The binder in this run, a nanobody, covered a patch of a bacterial nucleoside 2-deoxyribosyltransferase where the two ends of the chain meet a strand and the tips of nearby helices. The patch mixes hydrophobic side chains, charged groups and exposed backbone.

Target sequence: MEKAYISISFKNRKKLDAEISALKEVLQKHNIRPQVFVDEYVFSPEQEKEMMEQATKDISESSLLIAELTEKAIGVGIEVGYAAALKIPVLYVKHKNAEYSKTIGGLSAKVISYENTEDLKKQLDQYLNLN

Starting nanobody: QVQLVESGGGLVQAGDSLRVSCAGSGFTFFLKNMGWFRQAPGKEREFVASILHFGTTDYADSVRGRFTISRDNAESMMYLQMNSLKPEDTAVYYCAAVKPGKTRYTLPENYDYWGQGTQVTVSS

Folding the sequences together gives this model.
Amino acid sequence: MEKAYISISFKNRKKLDAEISALKEVLQKHNIRPQVFVDEYVFSPEQEKEMMEQATKDISESSLLIAELTEKAIGVGIEVGYAAALKIPVLYVKHKNAEYSKTIGGLSAKVISYENTEDLKKQLDQYLNLN
Amino acid sequence: QVQLVESGGGLVQAGDSLRVSCAGSGFTFFLKNMGWFRQAPGKEREFVASILHFGTTDYADSVRGRFTISRDNAESMMYLQMNSLKPEDTAVYYCAAVKPGKTRYTLPENYDYWGQGTQVTVSS
Repeated sequence: MEKAYISISFKNRKKLDAEISALKEVLQKHNIRPQVFVDEYVFSPEQEKEMMEQATKDISESSLLIAELTEKAIGVGIEVGYAAALKIPVLYVKHKNAEYSKTIGGLSAKVISYENTEDLKKQLDQYLNLN
Repeated sequence: QVQLVESGGGLVQAGDSLRVSCAGSGFTFFLKNMGWFRQAPGKEREFVASILHFGTTDYADSVRGRFTISRDNAESMMYLQMNSLKPEDTAVYYCAAVKPGKTRYTLPENYDYWGQGTQVTVSS
């Protein structure tokens, strides 16, 4: 089963429950396992090396990285760069009103700029049906 | 039920052209980096060409300038156009999909899905 790594900062995760649920729903419909890294692990503040070793390993095993960047997040940007270096497709997801990052866009195979969760599901579903 | 199915092989004469095709199903084709390999009788499977999900290509030196790899993501198809064929191009041609995160496309162990192959025979 193919895996999609969902990259989102720990700080922003709780603000986006509906959006993450929407991403998971559509990915599962397409037989793609969603991985929300910040939901799967608990690392102490002293474990930053272990955390990033695990994140890069999990990314390297993924068929797709979804970068949720409605708000700026340095950690998500680093993970996008890592995926791009491994030639793993990057999907850049942001709310339509959020500032666009040209750097992330330049590394992304597709940008989804969504209005609401229903629009997010529609656009993701359409993207995954391009095969 | 991942499937890669090659077609278009056959018997041709030296100097002829031939196009082989690979149809992908049961997975998200457009997300995959892909490659063509070939295997002649008694020889190891060897790299022919690769194409990344965004279209970048690479070729073995023995086919560079004669073969062209392409893909049509909307139809889940990959192609190998083989021009100026030589008897040494005679082989079973395989399409394959690259494992996530692998970037050395010449290594067969970096591919997780393979087709059954299509025979190309070039007579002198």

Numbering runs sequentially along each chain, without an antibody scheme. All structures and binding changes were computed predictions, not measurements. Each mutant was built on the best design so far, the baseline.

## Position 29

The binder's F29, in CDR1, only grazed target N131. Changing F to Y at position 29 was predicted to be strongly unfavorable. The mutant could not be placed reliably on the target. Contacts don't explain this, though the added hydroxyl may have disturbed the loop's own packing.

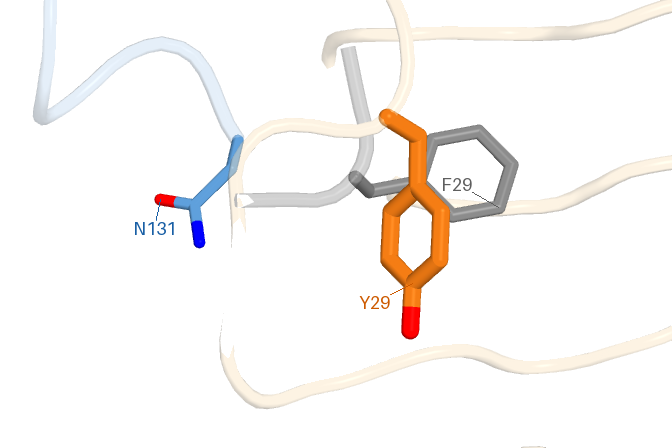
F to Y at position 29, overlaid on the baseline pose near target N131, with the old side chain gray, the new one orange and target residues blue. The close-ups each come from a single predicted structure, whose polar contacts are dashed; the description keeps to bonds found in a majority of the models.

## Position 104

R to D at position 104 reversed the charge of a CDR3 residue with no stable target contact. Predicted affinity rose, and this became the baseline. The aspartate made no stable contact either, so any benefit was presumably indirect, through charge or loop shape.

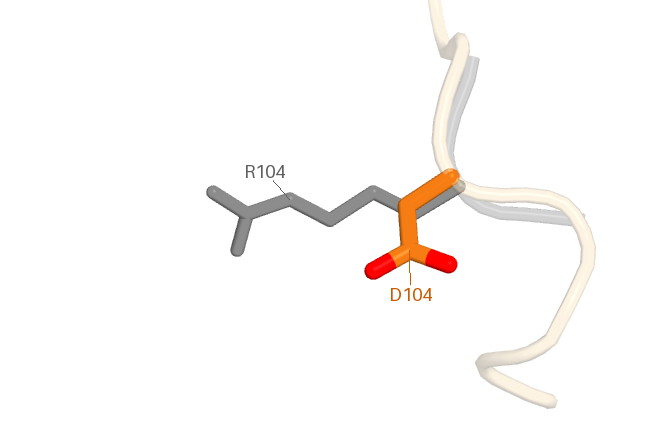
R to D at position 104, with no target residue close enough to draw.

## Position 30

Next came F to H at position 30, where the CDR1 phenylalanine lay against target Y127, L128 and L130. Modelled binding went up, and the mutation was kept. Histidine still rested on Y127 and L128 and added a hydrogen bond to the Y127 backbone, while binder L31 gained contact with Y127. A polar ring probably suits this helix end, where backbone groups are exposed.

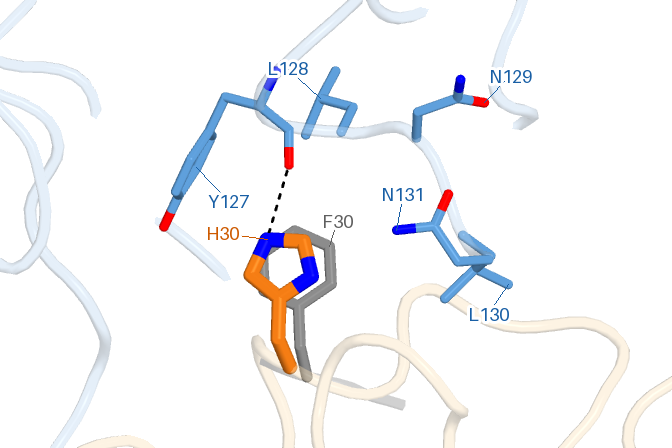
F to H at position 30, beside target Y127 through N131.

## Positions 103 and 112

This CDR3 mutant paired T to I at position 103, which touched target L86, with D to E at position 112, which had no lasting contact. The prediction was favorable, and both joined the baseline. I103 stayed on L86, and E112 remained unengaged. Isoleucine is plausibly a better partner for leucine, but neither mutation was tested alone.

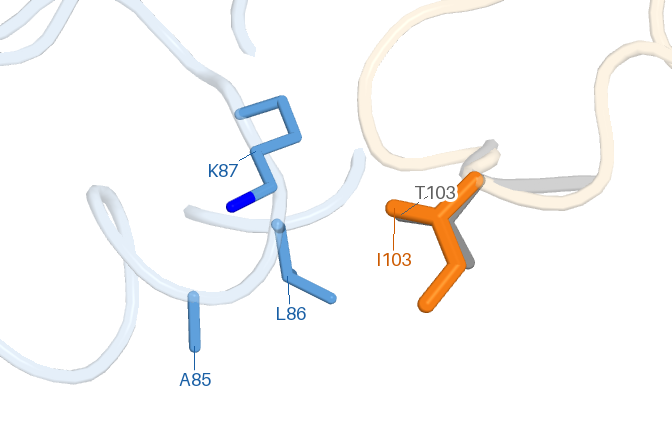
T to I at position 103, beside target A85, L86 and K87.

## Positions 28 and 100

T to N at position 28 came with P to L at position 100. The threonine had hydrogen-bonded to target E2, and the CDR3 proline had sat against target E61 and S62. With both mutations, expected affinity was far lower. N28 kept the bonds and added contact with target I32, L100 reached target S63, and binder F54 left target K87. Losing proline's rigidity may have hurt, but the pair cannot assign blame.

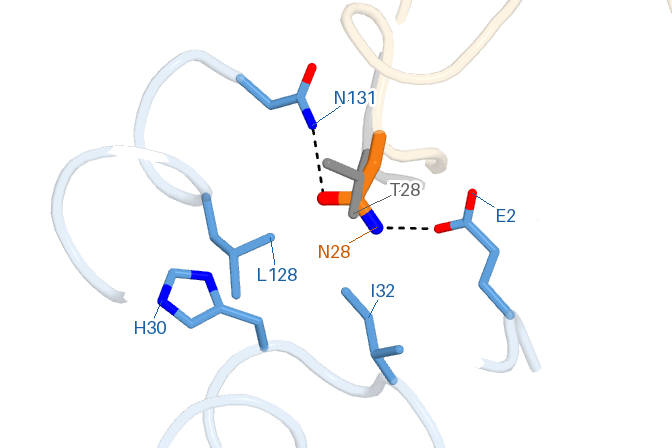
T to N at position 28, among target E2, H30, I32, L128 and N131.

## Position 54

F to L at position 54 replaced a CDR2 ring that leaned on target K87. Predicted binding was essentially flat, and the baseline stood. Leucine touched target A109 instead, suggesting that the ring's contact with K87 was replaceable.

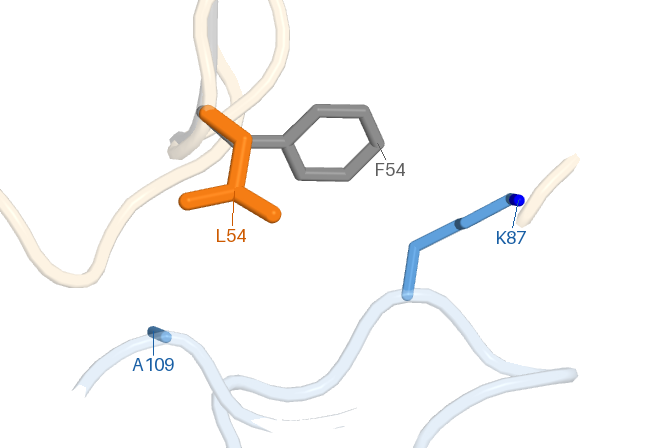
F to L at position 54, near target K87 and A109.

## Position 52

The binder's L52, also in CDR2, touched the same lysine. For L to T at position 52, the computed verdict was unfavorable. Threonine made no stable contact, and binder F54 shifted from K87 to target S108 and A109. Leucine's longer hydrophobic side chain was probably needed to reach the lysine.

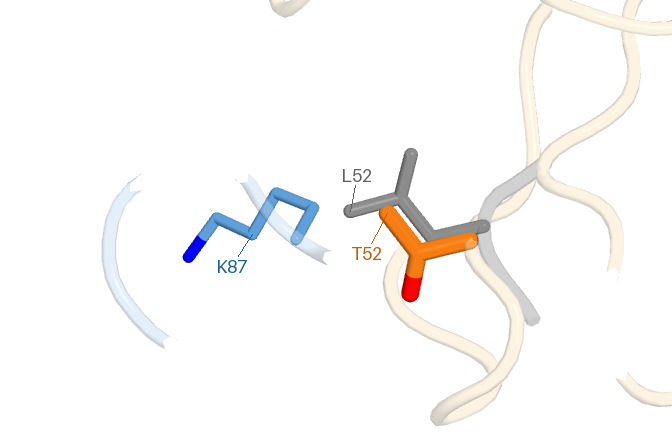
L to T at position 52, near target K87.

## Position 100

P to R at position 100 replaced the proline against target E61 and S62. Modelled affinity fell sharply. Arginine kept those contacts, reached target S63 and hydrogen-bonded to the backbone of target M1. Both proline replacements had now added contacts in much poorer designs, which suggests that its compact, loop-constraining ring mattered more.

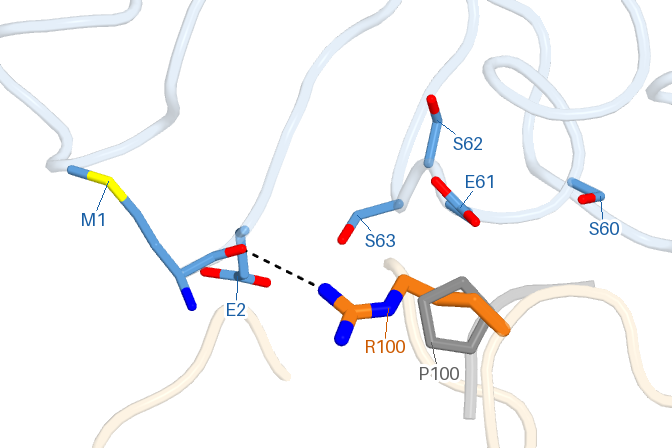
P to R at position 100, near target M1, E2 and S60 through S63.

## Positions 27 and 54

F to R at position 27, in CDR1, accompanied F to Y at position 54. The old rings had brushed target E2 and leaned on target K87, respectively. Predicted binding dropped far below the baseline. R27 lay against the target's H30, and Y54 scarcely met K87. Binder T28 traded its hydrogen bonds to E2 for packing on E2 and target I32, while binder K32 formed a salt bridge with E2. CDR1 seems to have been reseated, though either mutation could be responsible.

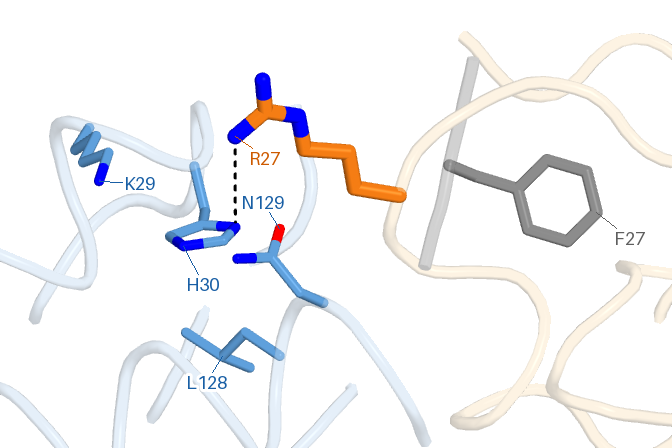
F to R at position 27, with the old binder overlaid on the new pose, near target K29, H30, L128 and N129.

## Positions 28 and 33

In CDR1, T to H at position 28 was combined with N to D at position 33. The old residues had hydrogen-bonded to target E2 and the target K87 backbone, respectively. The prediction was strongly unfavorable. H28 kept its bonds and spread onto the target's H30, I32 and L128. Binder I103 gained contact with K87, but D33 and binder H53 both lost their bonds to its backbone, which is the likelier problem.

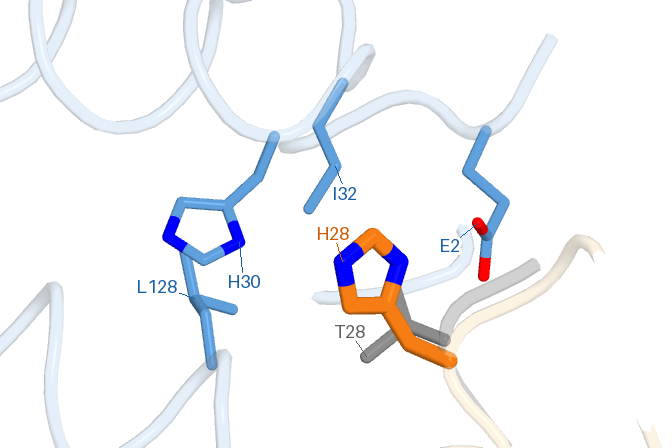
T to H at position 28, among target E2, H30, I32 and L128.

## Position 31

The binder's L31, in CDR1, nestled among target L64, P89 and Y127. With L to V at position 31, expected affinity was much lower. Valine kept P89 and Y127 but lost L64. One carbon smaller, it probably underfilled this hydrophobic hollow.

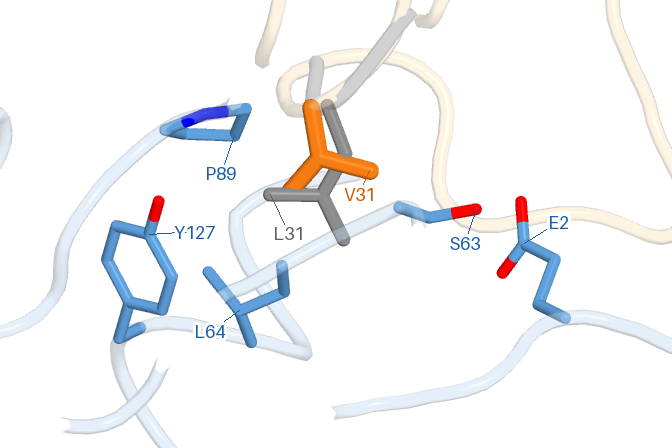
L to V at position 31, near target E2, S63, L64, P89 and Y127.

## Position 103

I to L at position 103 reshaped the side chain resting on target L86. Modelled binding stayed about level, so isoleucine remained. Leucine touched both L86 and target K87, and the two isomers apparently served equally well.

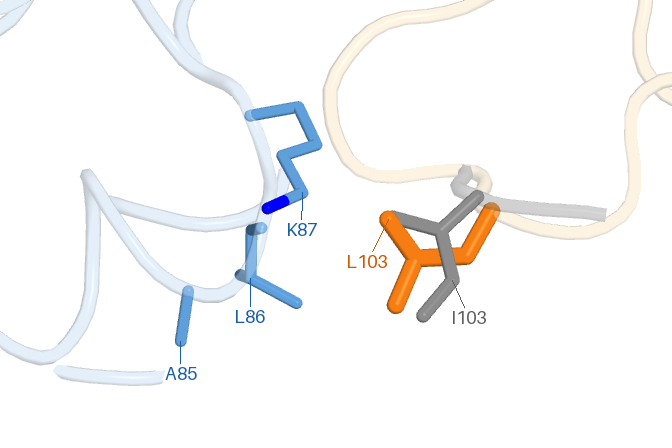
I to L at position 103, beside target A85, L86 and K87.

## Position 105

The binder's Y105, in CDR3, made only glancing contact with target K87. Y to K at position 105 was predicted to be unfavorable. Lysine found no stable partner, and binder F54 lost K87. The new positive charge may have been unwelcome near K87, or the tyrosine may have braced the loops.

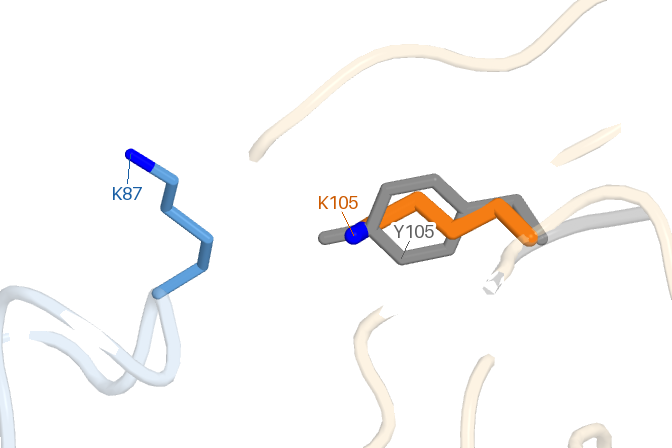
Y to K at position 105, near target K87.

## Position 54 again

F to D at position 54 put an acid in place of the ring on target K87. Computed affinity increased, giving a new baseline. Aspartate had no stable target contact, so contacts don't explain the gain. Longer-range attraction to K87 is possible, and, as leucine had suggested, the ring was dispensable.

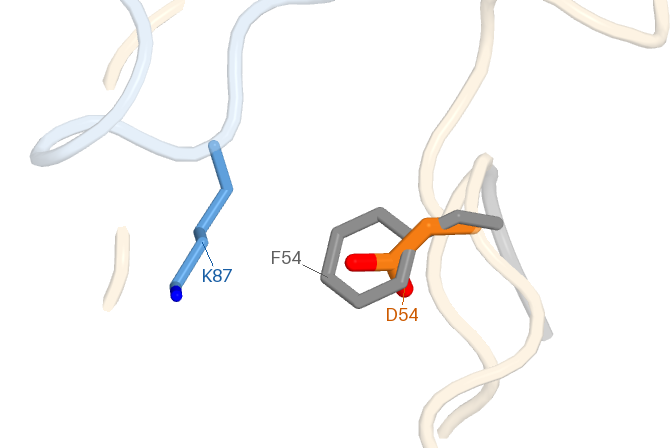
F to D at position 54, near target K87.

## Position 33

N to D at position 33, now alone, changed the amide bonded to the target K87 backbone. Predicted binding went down steeply. D33 hardly touched K87, and although binder H53 packed against that lysine, binder G101 lost a backbone hydrogen bond with target S60. Aspartate cannot donate a hydrogen bond as asparagine does, which likely explains this result and could account for the earlier pair containing it.

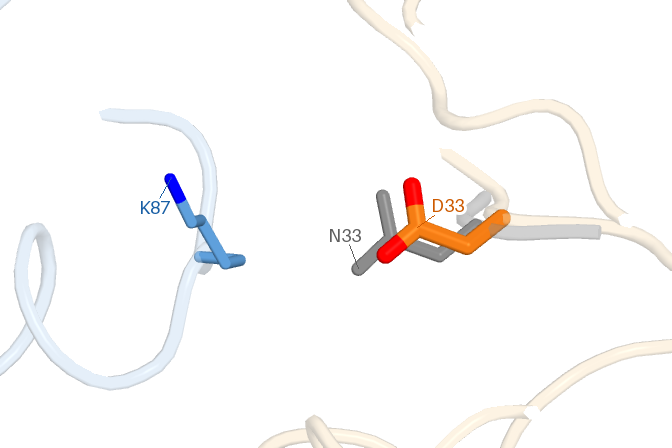
N to D at position 33, near target K87.

## Position 103 again

I to F at position 103 put a ring where isoleucine met target L86. The computed verdict was strongly unfavorable. Phenylalanine still touched L86, so contacts offer no explanation, but it may have been too bulky for a spot that accepted isoleucine and leucine.

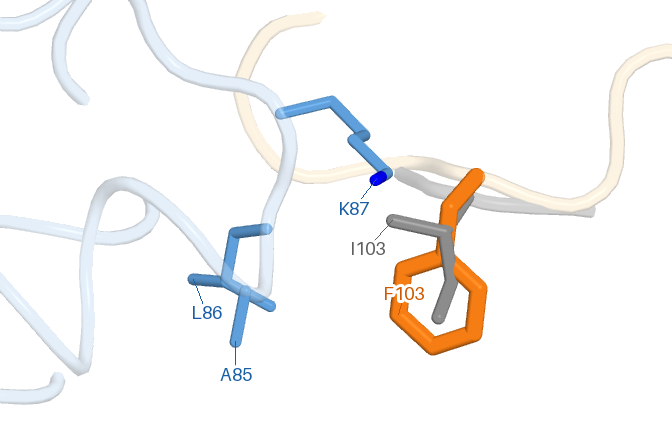
I to F at position 103, beside target A85, L86 and K87.

## Positions 28 and 31

T to V at position 28 was paired with L to I at position 31. Threonine had bonded to target E2, and leucine had touched target L64, P89 and Y127. Expected affinity was about unchanged, and the baseline stood. V28 moved to target L128, I31 touched target S63 and Y127, and binder G101 lost its bond with target S60. Binder K32 and Y113 took over bonding to E2, which also lay near the like charge of binder E112. Gains and losses may have cancelled, and isoleucine, unlike valine, preserved leucine's volume at position 31.

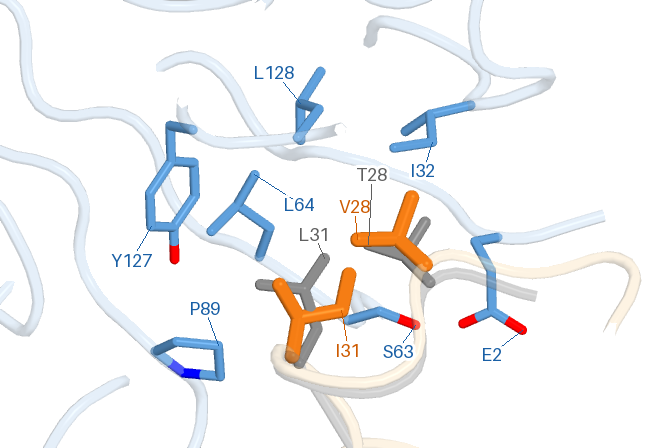
T to V at position 28 and L to I at position 31, near target E2, I32, S63, L64, P89, Y127 and L128.

## What this target wants

The best design carried F to H at position 30, F to D at 54, T to I at 103, R to D at 104 and D to E at 112. It was predicted to bind far better than the starting nanobody, with a confidently modelled interface.

Final nanobody: QVQLVESGGGLVQAGDSLRVSCAGSGFTFHLKNMGWFRQAPGKEREFVASILHDGTTDYADSVRGRFTISRDNAESMMYLQMNSLKPEDTAVYYCAAVKPGKIDYTLPENYEYWGQGTQVTVSS

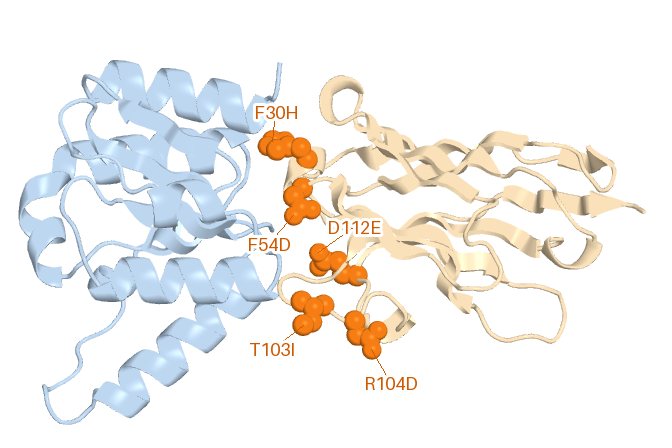
The final complex, with the target pale blue, the binder pale orange and the mutated side chains as orange spheres.

The predictions favored a binder that hydrogen-bonds to exposed target backbone: H30 to Y127, N33 and H53 to K87, and G101 to S60. Around those bonds, they favored well-sized hydrophobic side chains: leucine at 31 against target L64, P89 and Y127, leucine at 52 against K87, proline at 100 against E61 and S62, and isoleucine or leucine at 103 against L86. Binder T28 bonded to target E2, though other residues could take over that role. Aspartate was preferred at 54 and 104, without stable contacts.

The predictions argued against tyrosine at 29, smaller side chains at 31 or 52, aspartate at 33, replacing the proline at 100, phenylalanine at 103 and lysine at 105. Extra contacts alone were a poor guide to predicted binding.